# Tuning a minibinder against a Flavobacteriaceae oxidoreductase

The target is an NAD-binding Rossmann-fold oxidoreductase from Flavobacteriaceae, possibly just one domain of it.

Target sequence: MINFDKMNCKMGQKIRWGIIGLGNIAHNFVKDLAMVNDAEIIAVASRNIEKANQFASQYHVKQAFGSYESLLQCEEVDVVYIATPHTFHVSVALMAMNYKKNVLCEKPLGVNKDEVERMIACARENKVFLMEALWSRFNPAI

Starting binder: MRKSTREKLIEGLKEVPKAKDFDERQRKLYEVIDEFFGQMGISDYLEIVNRALDLGLPVFVIEEN

Folding the sequences together gives this model.
Amino acid sequence: MINFDKMNCKMGQKIRWGIIGLGNIAHNFVKDLAMVNDAEIIAVASRNIEKANQFASQYHVKQAFGSYESLLQCEEVDVVYIATPHTFHVSVALMAMNYKKNVLCEKPLGVNKDEVERMIACARENKVFLMEALWSRFNPAI
Amino acid sequence: MRKSTREKLIEGLKEVPKAKDFDERQRKLYEVIDEFFGQMGISDYLEIVNRALDLGLPVFVIEEN
């Protein structure tokens, strides 16, 4: 559900992010997103509930889930950052988009052209945002 | 010289929803990001993504191999 016409926090509403996959890169994502005033992280998920609880406690996230689908069932979540092991990127992204979630997915988006085409088709059908995380492209100091 | 790279990118992003169809919006978004490639840090990138979501841009950006 993308609301066009919410510009520069006119109503004080924030884009509500979920994080799926809670490894080292997810910690960096939290720190980088904290620099964005009109974003908040409201949910985190790991297949290890203890890891999800620890991550949520560390960063003061409202909800922690022991499964990816439980996070995706949360209507409050607008967009998910997917940082699972790379073999799960396609399956998790497809599931997220079928729940009408916008997706920012870590590289690689897929292992072949067919997988990438499936993800694009899914995004178009569900009318959601899909983007590959392009960190190396946007950081000239690295 | 007065406007930051981020301000210019945000201004370019405002033109993306005006494109005629989904494919053209996606192409325009990628062109806007490409124009400023190499001038942004990760937090600047995330602000632009968050702004695109806030603007309600139904676009898909995937790097082609």

All structures and binding changes here are computed predictions, not measurements.

## 1. Q26->Y + M40->Y + V49->F + V59->Y

Four binder positions become aromatic. The starting design has no reliable placement on the target, so their original contacts are unknown. The sequence containing these changes is predicted to bind more loosely. Its placement is also uncertain, leaving no contacts to explain the result. The start remains the current lead.

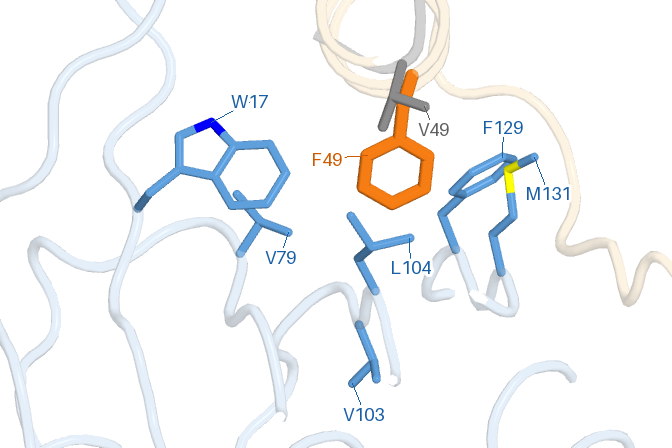
V49->F near target W17, L104, F129 and M131, with the old side chain gray, the new one orange and target residues blue. Here and below, any dashes link polar atoms that lie close in one sampled model; the description keeps to bonds found in a majority of the models.

## 2. G38->M + N50->K + L57->F

Binder G38 and L57 sit in loops and N50 in helix 3, all without known partners. Relative to the current lead, these changes weaken the predicted association. The docking stays unresolved and the cause unclear, and the changes are dropped.

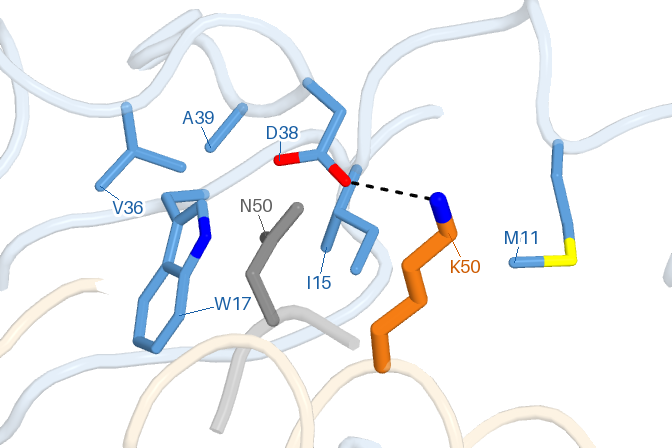
N50->K near target I15, W17, V36 and D38.

## 3. V59->A

V59 lies in the binder's strand, with no established contacts. With V59->A, the binder appears in the model to bind more tightly, and becomes the current lead.

It now has a defined position, with the A59 backbone hydrogen-bonding to the backbones of target V128 and L130. Alanine normally favors strands less than valine does, so the likely benefit is that its small side chain lets the two backbones come together.

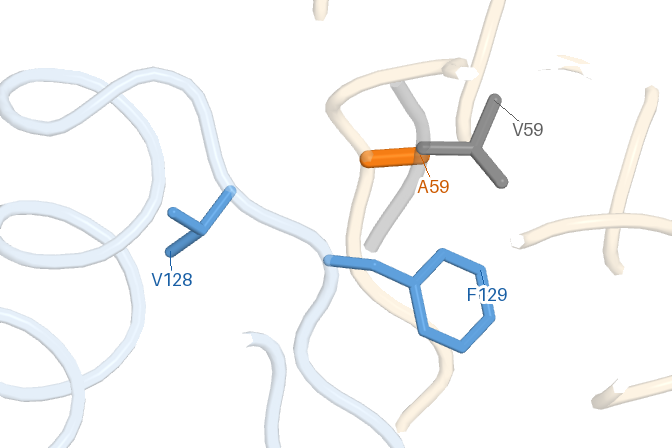
V59->A beside target V128 and F129.

## 4. L29->I + F36->L

In binder helix 2, L29 rests against target F129, while F36 has no consistent partner. This variant is a weaker predicted hit than the current lead and is set aside. It no longer docks reliably. Isoleucine's branching may fit poorly against F129, or losing F36 may disturb the binder's own core.

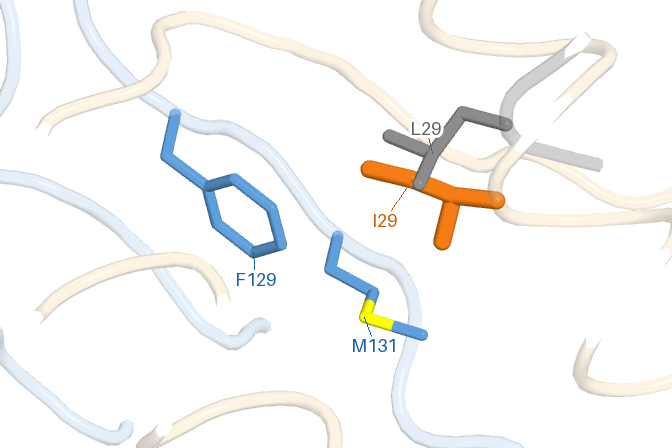
L29->I near target F129 and M131.

## 5. E47->R + V61->L

Binder E47 lies against target V36. Binder V61 makes backbone hydrogen bonds to target L130 and E132, and contacts M131. Computed for this pair: weaker binding, so the lead stands. The placement becomes uncertain. Leucine may suit the strand pairing less well, but the charge reversal could equally be responsible.

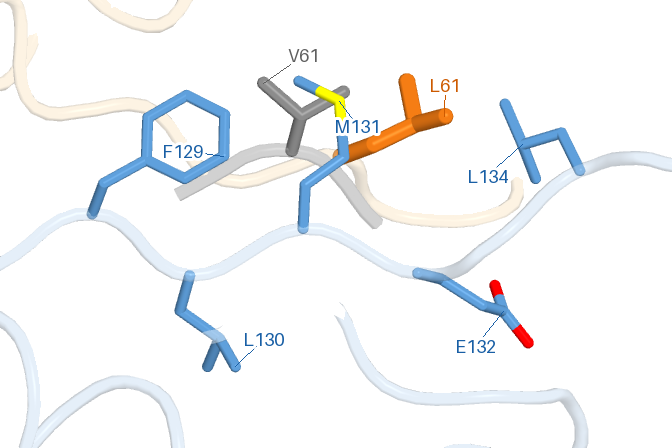
V61->L beside target L130, M131 and E132.

## 6. A52->K + D54->K + L57->Y

Binder A52 sits against target F129, L57 grazes that same ring, and D54 brushes target I15. The sequence containing these changes is expected to bind more loosely and is not kept. No dependable docking emerges. A long, charged lysine beside F129 is a plausible problem, though nothing isolates it.

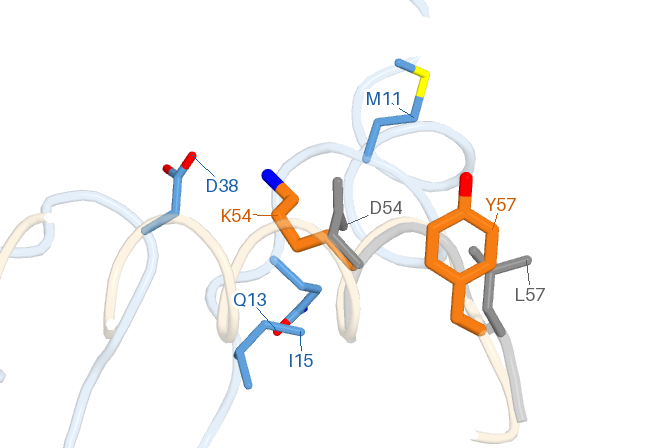
D54->K + L57->Y with target M11, Q13, I15 and D38.

## 7. I33->F + P58->A

I33, in binder helix 2, only just reaches target M131. P58, just before the binder's strand, leans on target K127 and V128. Relative to the current lead, the pair strengthens the predicted association and is carried forward.

F33 makes fuller contact with M131, and A58 keeps the proline's partners. Aromatic rings pair well with methionine, and alanine may relax the approach to the strand, so either could contribute. The gain comes despite binder Y45 leaving target L134 and binder E63 losing its salt bridge to target K107.

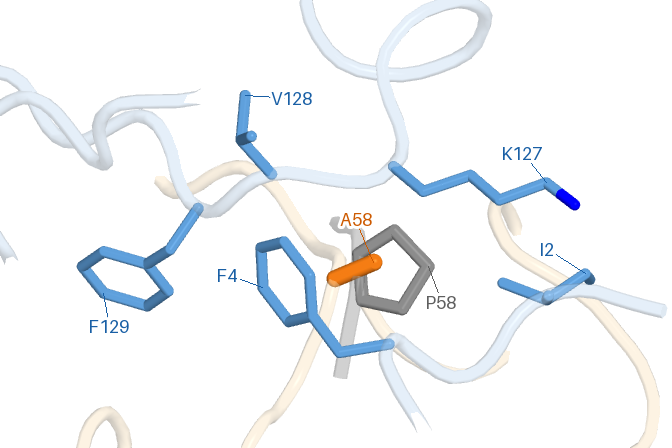
P58->A near target K127, V128 and F129.

## 8. F37->H + L57->G

Binder loop residue F37 covers target L134, R137 and F138, while L57 skims target V128 and F129. With these changes, the binder appears computationally to bind less tightly, so both are dropped.

The binder shifts on the target. H37 misses L134, G57 makes only glancing contacts, A58 leaves target K127 and V128, and A59 loses its backbone bond to V128. A more polar ring and a floppier loop could both loosen the fit.

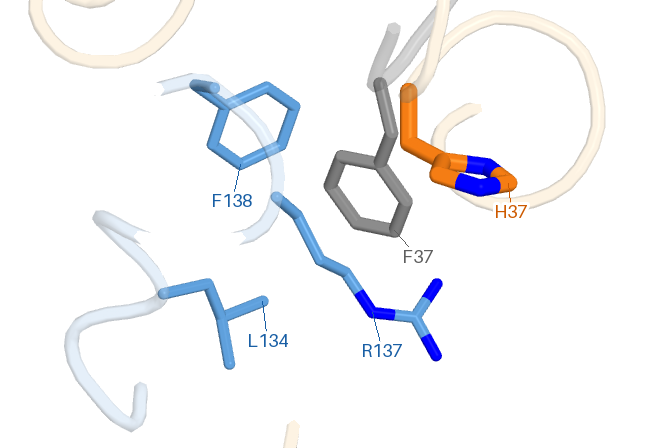
F37->H with target L134, R137 and F138.

## 9. R25->Y + L46->K

Binder R25 grazes target N3, whereas L46, in helix 3, nestles among target F29, D32, L33 and W135. This variant is a far weaker predicted hit than the current lead and is discarded. It has no trustworthy placement. Burying lysine's charge in a mostly greasy pocket is the likelier cause, although R25->Y is not tested separately.

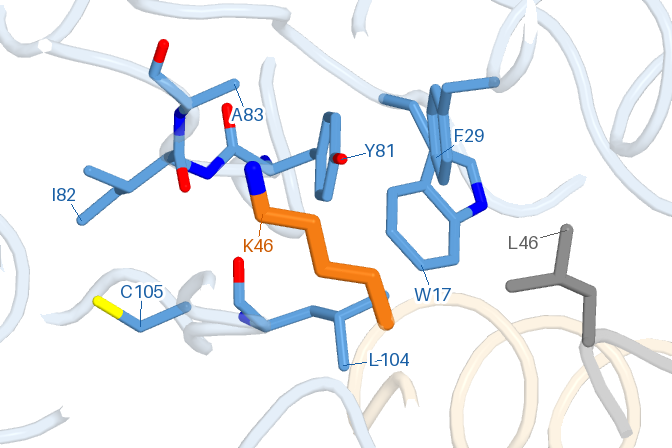
L46->K laid onto the earlier design's pose, near target W17, F29 and L104.

## 10. A58->L

Binder A58 touches target K127 and V128. Computed for A58->L: much weaker binding, so alanine stays.

L58 retains only K127, and neighboring A59 loses its backbone bond to target V128. Binder F22 and I62 also leave target A123 and V116. New contacts elsewhere, including binder I42 with target F138, do not compensate. Leucine seems too bulky here, prying open the start of the strand pairing.

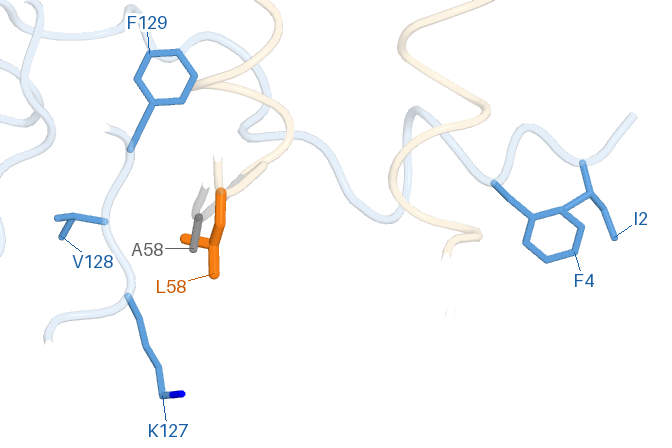
A58->L beside target K127, V128 and F129.

## 11. A59->P

Binder A59 pairs its backbone with target V128 and L130. The sequence containing A59->P is predicted to bind more loosely, and the lead is unchanged.

P59 loses those bonds and merely brushes target F129 and L130. Binder A58 loses its contacts too, and binder D23 its salt bridge to target R124. Proline has no backbone NH to donate, which suggests this position needs an ordinary backbone as well as a small side chain.

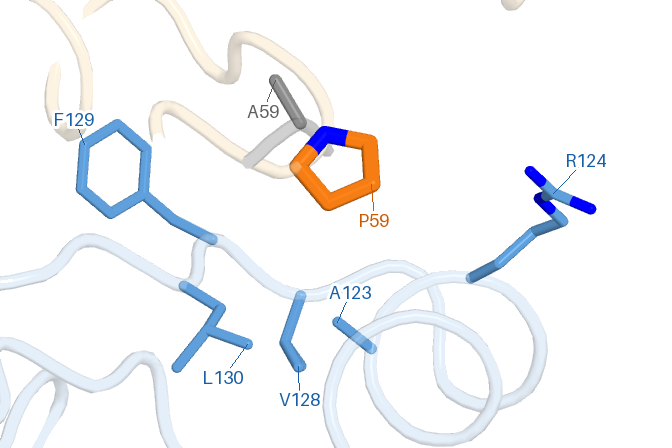
A59->P near target V128, F129 and L130.

## 12. F33->W + M40->I + L46->Y

Binder F33 contacts target M131, M40 contacts target F138, and L46 fills the pocket by target F29, D32, L33 and W135. Relative to the current lead, these changes weaken the modelled association and are not adopted.

W33 additionally reaches target L134 and F138, and I40 keeps F138. Y46, however, gives up L33 and W135 while picking up target L104. A poor fit of tyrosine in the leucine pocket may outweigh the added surface.

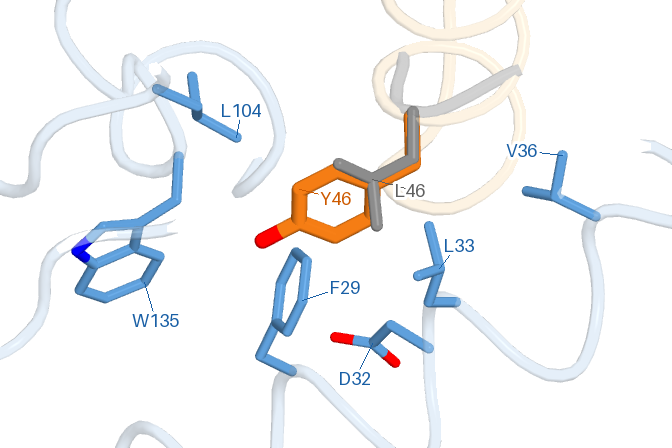
L46->Y among target F29, D32, L33, L104 and W135.

## 13. I42->M

I42, in binder helix 3, lies against target D32 and W135. With I42->M, the binder appears by prediction to bind about as tightly, and the lead stays. Methionine keeps the same partners, and binder E63 regains its salt bridge to target K107. The site seems to accept either hydrophobic side chain.

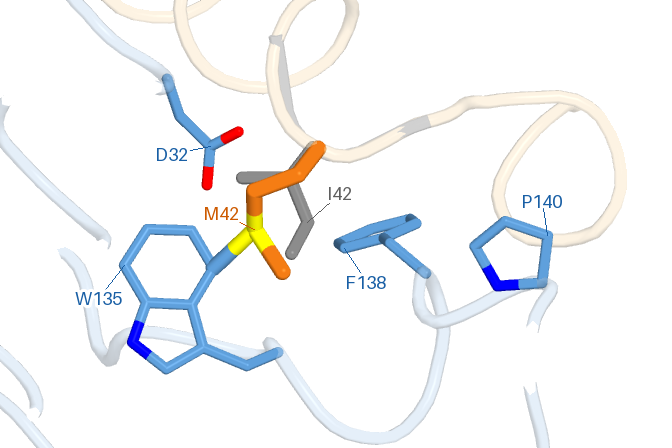
I42->M near target D32, W135 and F138.

## 14. I42->M + D54->R

The same methionine change now comes with one at binder D54, which rests on target I15. This variant is a stronger predicted hit and becomes the current lead, with both changes.

R54 keeps I15 and hydrogen-bonds to the backbone of target Q13, while M42 also reaches target F138. Since I42->M alone is neutral, arginine probably drives the gain, its long stem covering I15 and its tip donating a hydrogen bond that aspartate cannot.

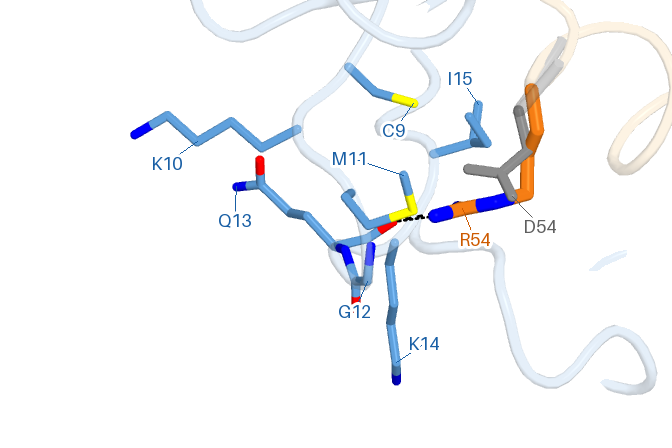
D54->R near target Q13, K14 and I15.

## 15. G41->T + V49->I + F60->A + E63->L

Binder G41 grazes target F138, V49 touches target W17 and M131, and F60 touches target I120 and L130. Binder E63 forms salt bridges with target K107 and R137 and contacts L134, but sits near negatively charged target E132, whose backbone it hydrogen-bonds. Computed for these changes: tighter binding, making this the current lead.

I49 adds target L104 and F129, while T41 and A60 keep their predecessors' partners. L63 trades the polar contacts for hydrophobic ones with target M131 and L134. Fuller packing and relief of charge repulsion may both help, even though binder F37 leaves target L134 and F138. No single change can take the credit.

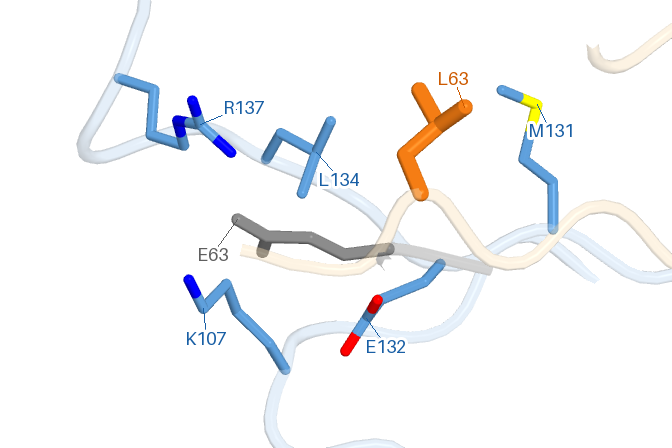
E63->L with target K107, M131, E132, L134 and R137.

## 16. R6->M + F22->Y + L53->I + R54->S

Binder R6 brushes target M35, and F22 lies on target A123 and R124. Binder L53 sits among target I15, W17, V79, N102 and F129. Binder R54 contacts I15 and by now forms a salt bridge with target D38. The sequence containing these changes is expected to bind more loosely and is dropped.

M6 and Y22 find no lasting partners, I53 misses W17, and S54 keeps only I15. Losing the salt bridge and the F22 contacts plausibly accounts for the decline.

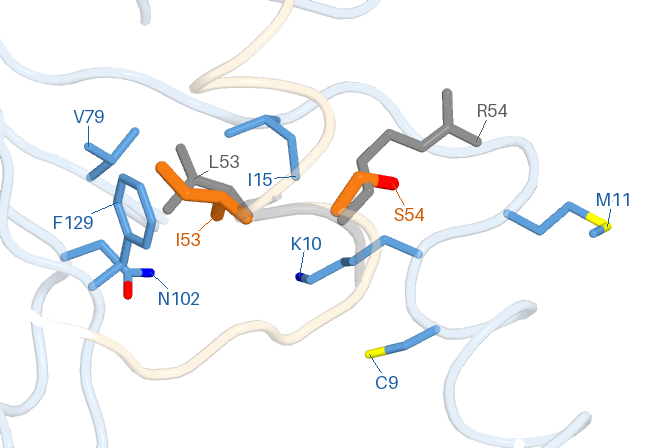
L53->I + R54->S near target I15, V79, N102 and F129.

## 17. I49->F + R54->N + A60->V

Binder I49 contacts target W17, L104, F129 and M131, R54 bridges to target D38, and A60 faces target I120 and L130. Relative to the current lead, these changes greatly weaken the predicted association, and none is kept.

F49 adds target V79, but binder L53 loses W17 and binder L63 loses M131, hinting at crowding. N54 cannot form the salt bridge, while V60 keeps the same partners. Crowding and the missing charge may compound each other.

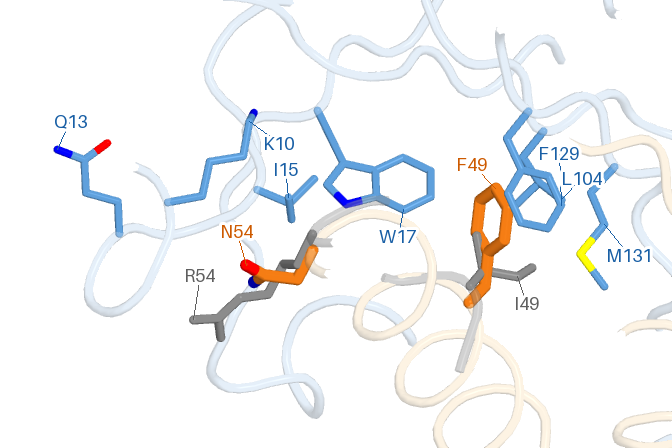
I49->F + R54->N with target I15, W17, L104, F129 and M131.

## 18. L9->V + Y45->A + L53->I

Binder L9 has no consistent target partner. Binder Y45 contacts target M131 and F138 and hydrogen-bonds to the E132 backbone, while L53 occupies the patch around target I15, W17 and F129. With these changes, the binder appears in the model to bind more tightly, and takes over as the current lead.

Neither V9 nor A45 holds a target contact, and I53 keeps all of leucine's partners. Binder A52 gains target F129, and binder I62 gains target I120. Removing tyrosine might let the helix settle, but both gains also occur in variant 16, which shares L53->I, so the contacts do not clearly explain the improvement.

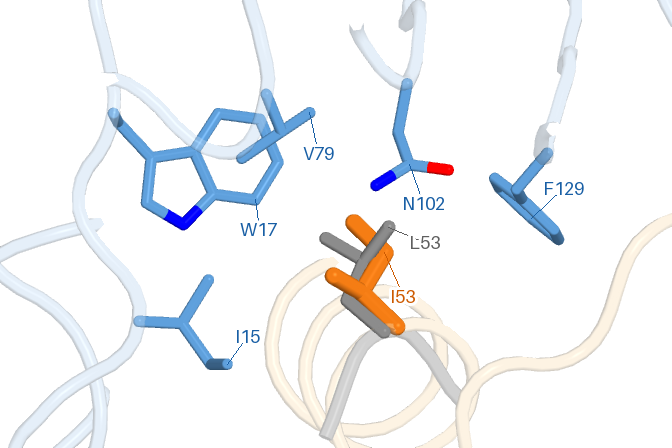
L53->I among target I15, W17, V79, N102 and F129.

## 19. G56->A + I62->L + L63->I

Binder G56 sits in a loop without a regular target partner. Past the strand, binder I62 touches target L109 and I120, and L63 touches target L134. This variant is a far weaker predicted hit than the current lead and is set aside.

The binder moves: L62 now meets target I2, I63 loses contact, and binder A52 and A58 leave their partners. The loop may need glycine's flexibility, or the tail may depend on exact side-chain branching.

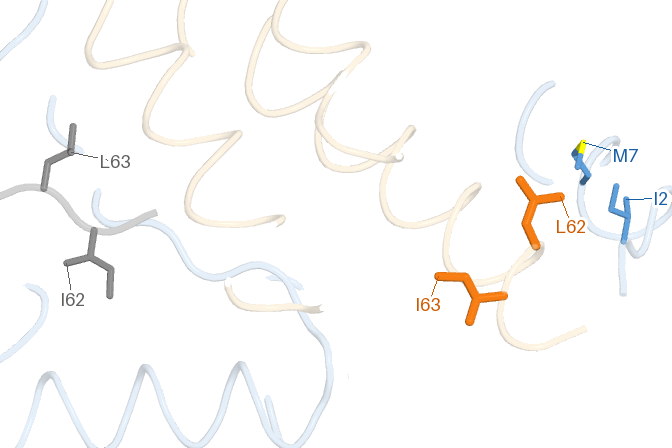
I62->L + L63->I near target I2 and M7, with the old binder laid onto the new pose.

## What this target wants

Variant 18 is the best design, with a confidently modelled interface and far stronger predicted binding than the start.

Final binder: MRKSTREKVIEGLKEVPKAKDFDERQRKLYEVFDEFFGQMTMSDALEIINRAIRLGLAAAVILEN

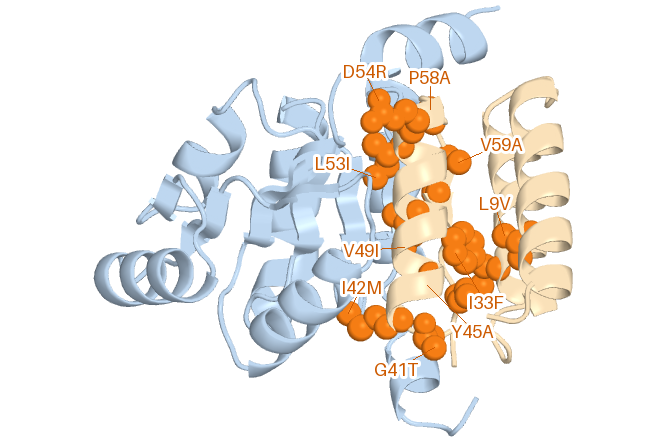
The final complex, with the target pale blue, the binder pale orange and side chains that differ from the start as orange spheres.

The predictions favor a binder strand whose positions 59 and 61 pair backbone to backbone with target V128, L130 and E132. Alanine suits binder positions 58 and 59, while leucine at 58 and proline at 59 disrupt the pairing. Beyond the strand, binder I62 and L63 cover target L109, I120 and L134.

Along helix 3, the predictions favor aliphatic side chains: binder L46 in the pocket by target F29, L33 and W135, and I49 and I53 around target W17 and F129. Position 42 accepts isoleucine or methionine. Polar contacts border this patch, with binder N50 hydrogen-bonding to target W17 and D38, and R54 reaching target D38 and the Q13 backbone.

From helix 2, binder L29 and F33 cover target F129 and M131, while F22 and D23 engage target R124.

Variants with lysine or tyrosine at binder position 46, phenylalanine at 49, or a short polar residue replacing R54 all fare worse in the predictions. Each carries other changes too, so these warnings are less certain than those for positions 58 and 59.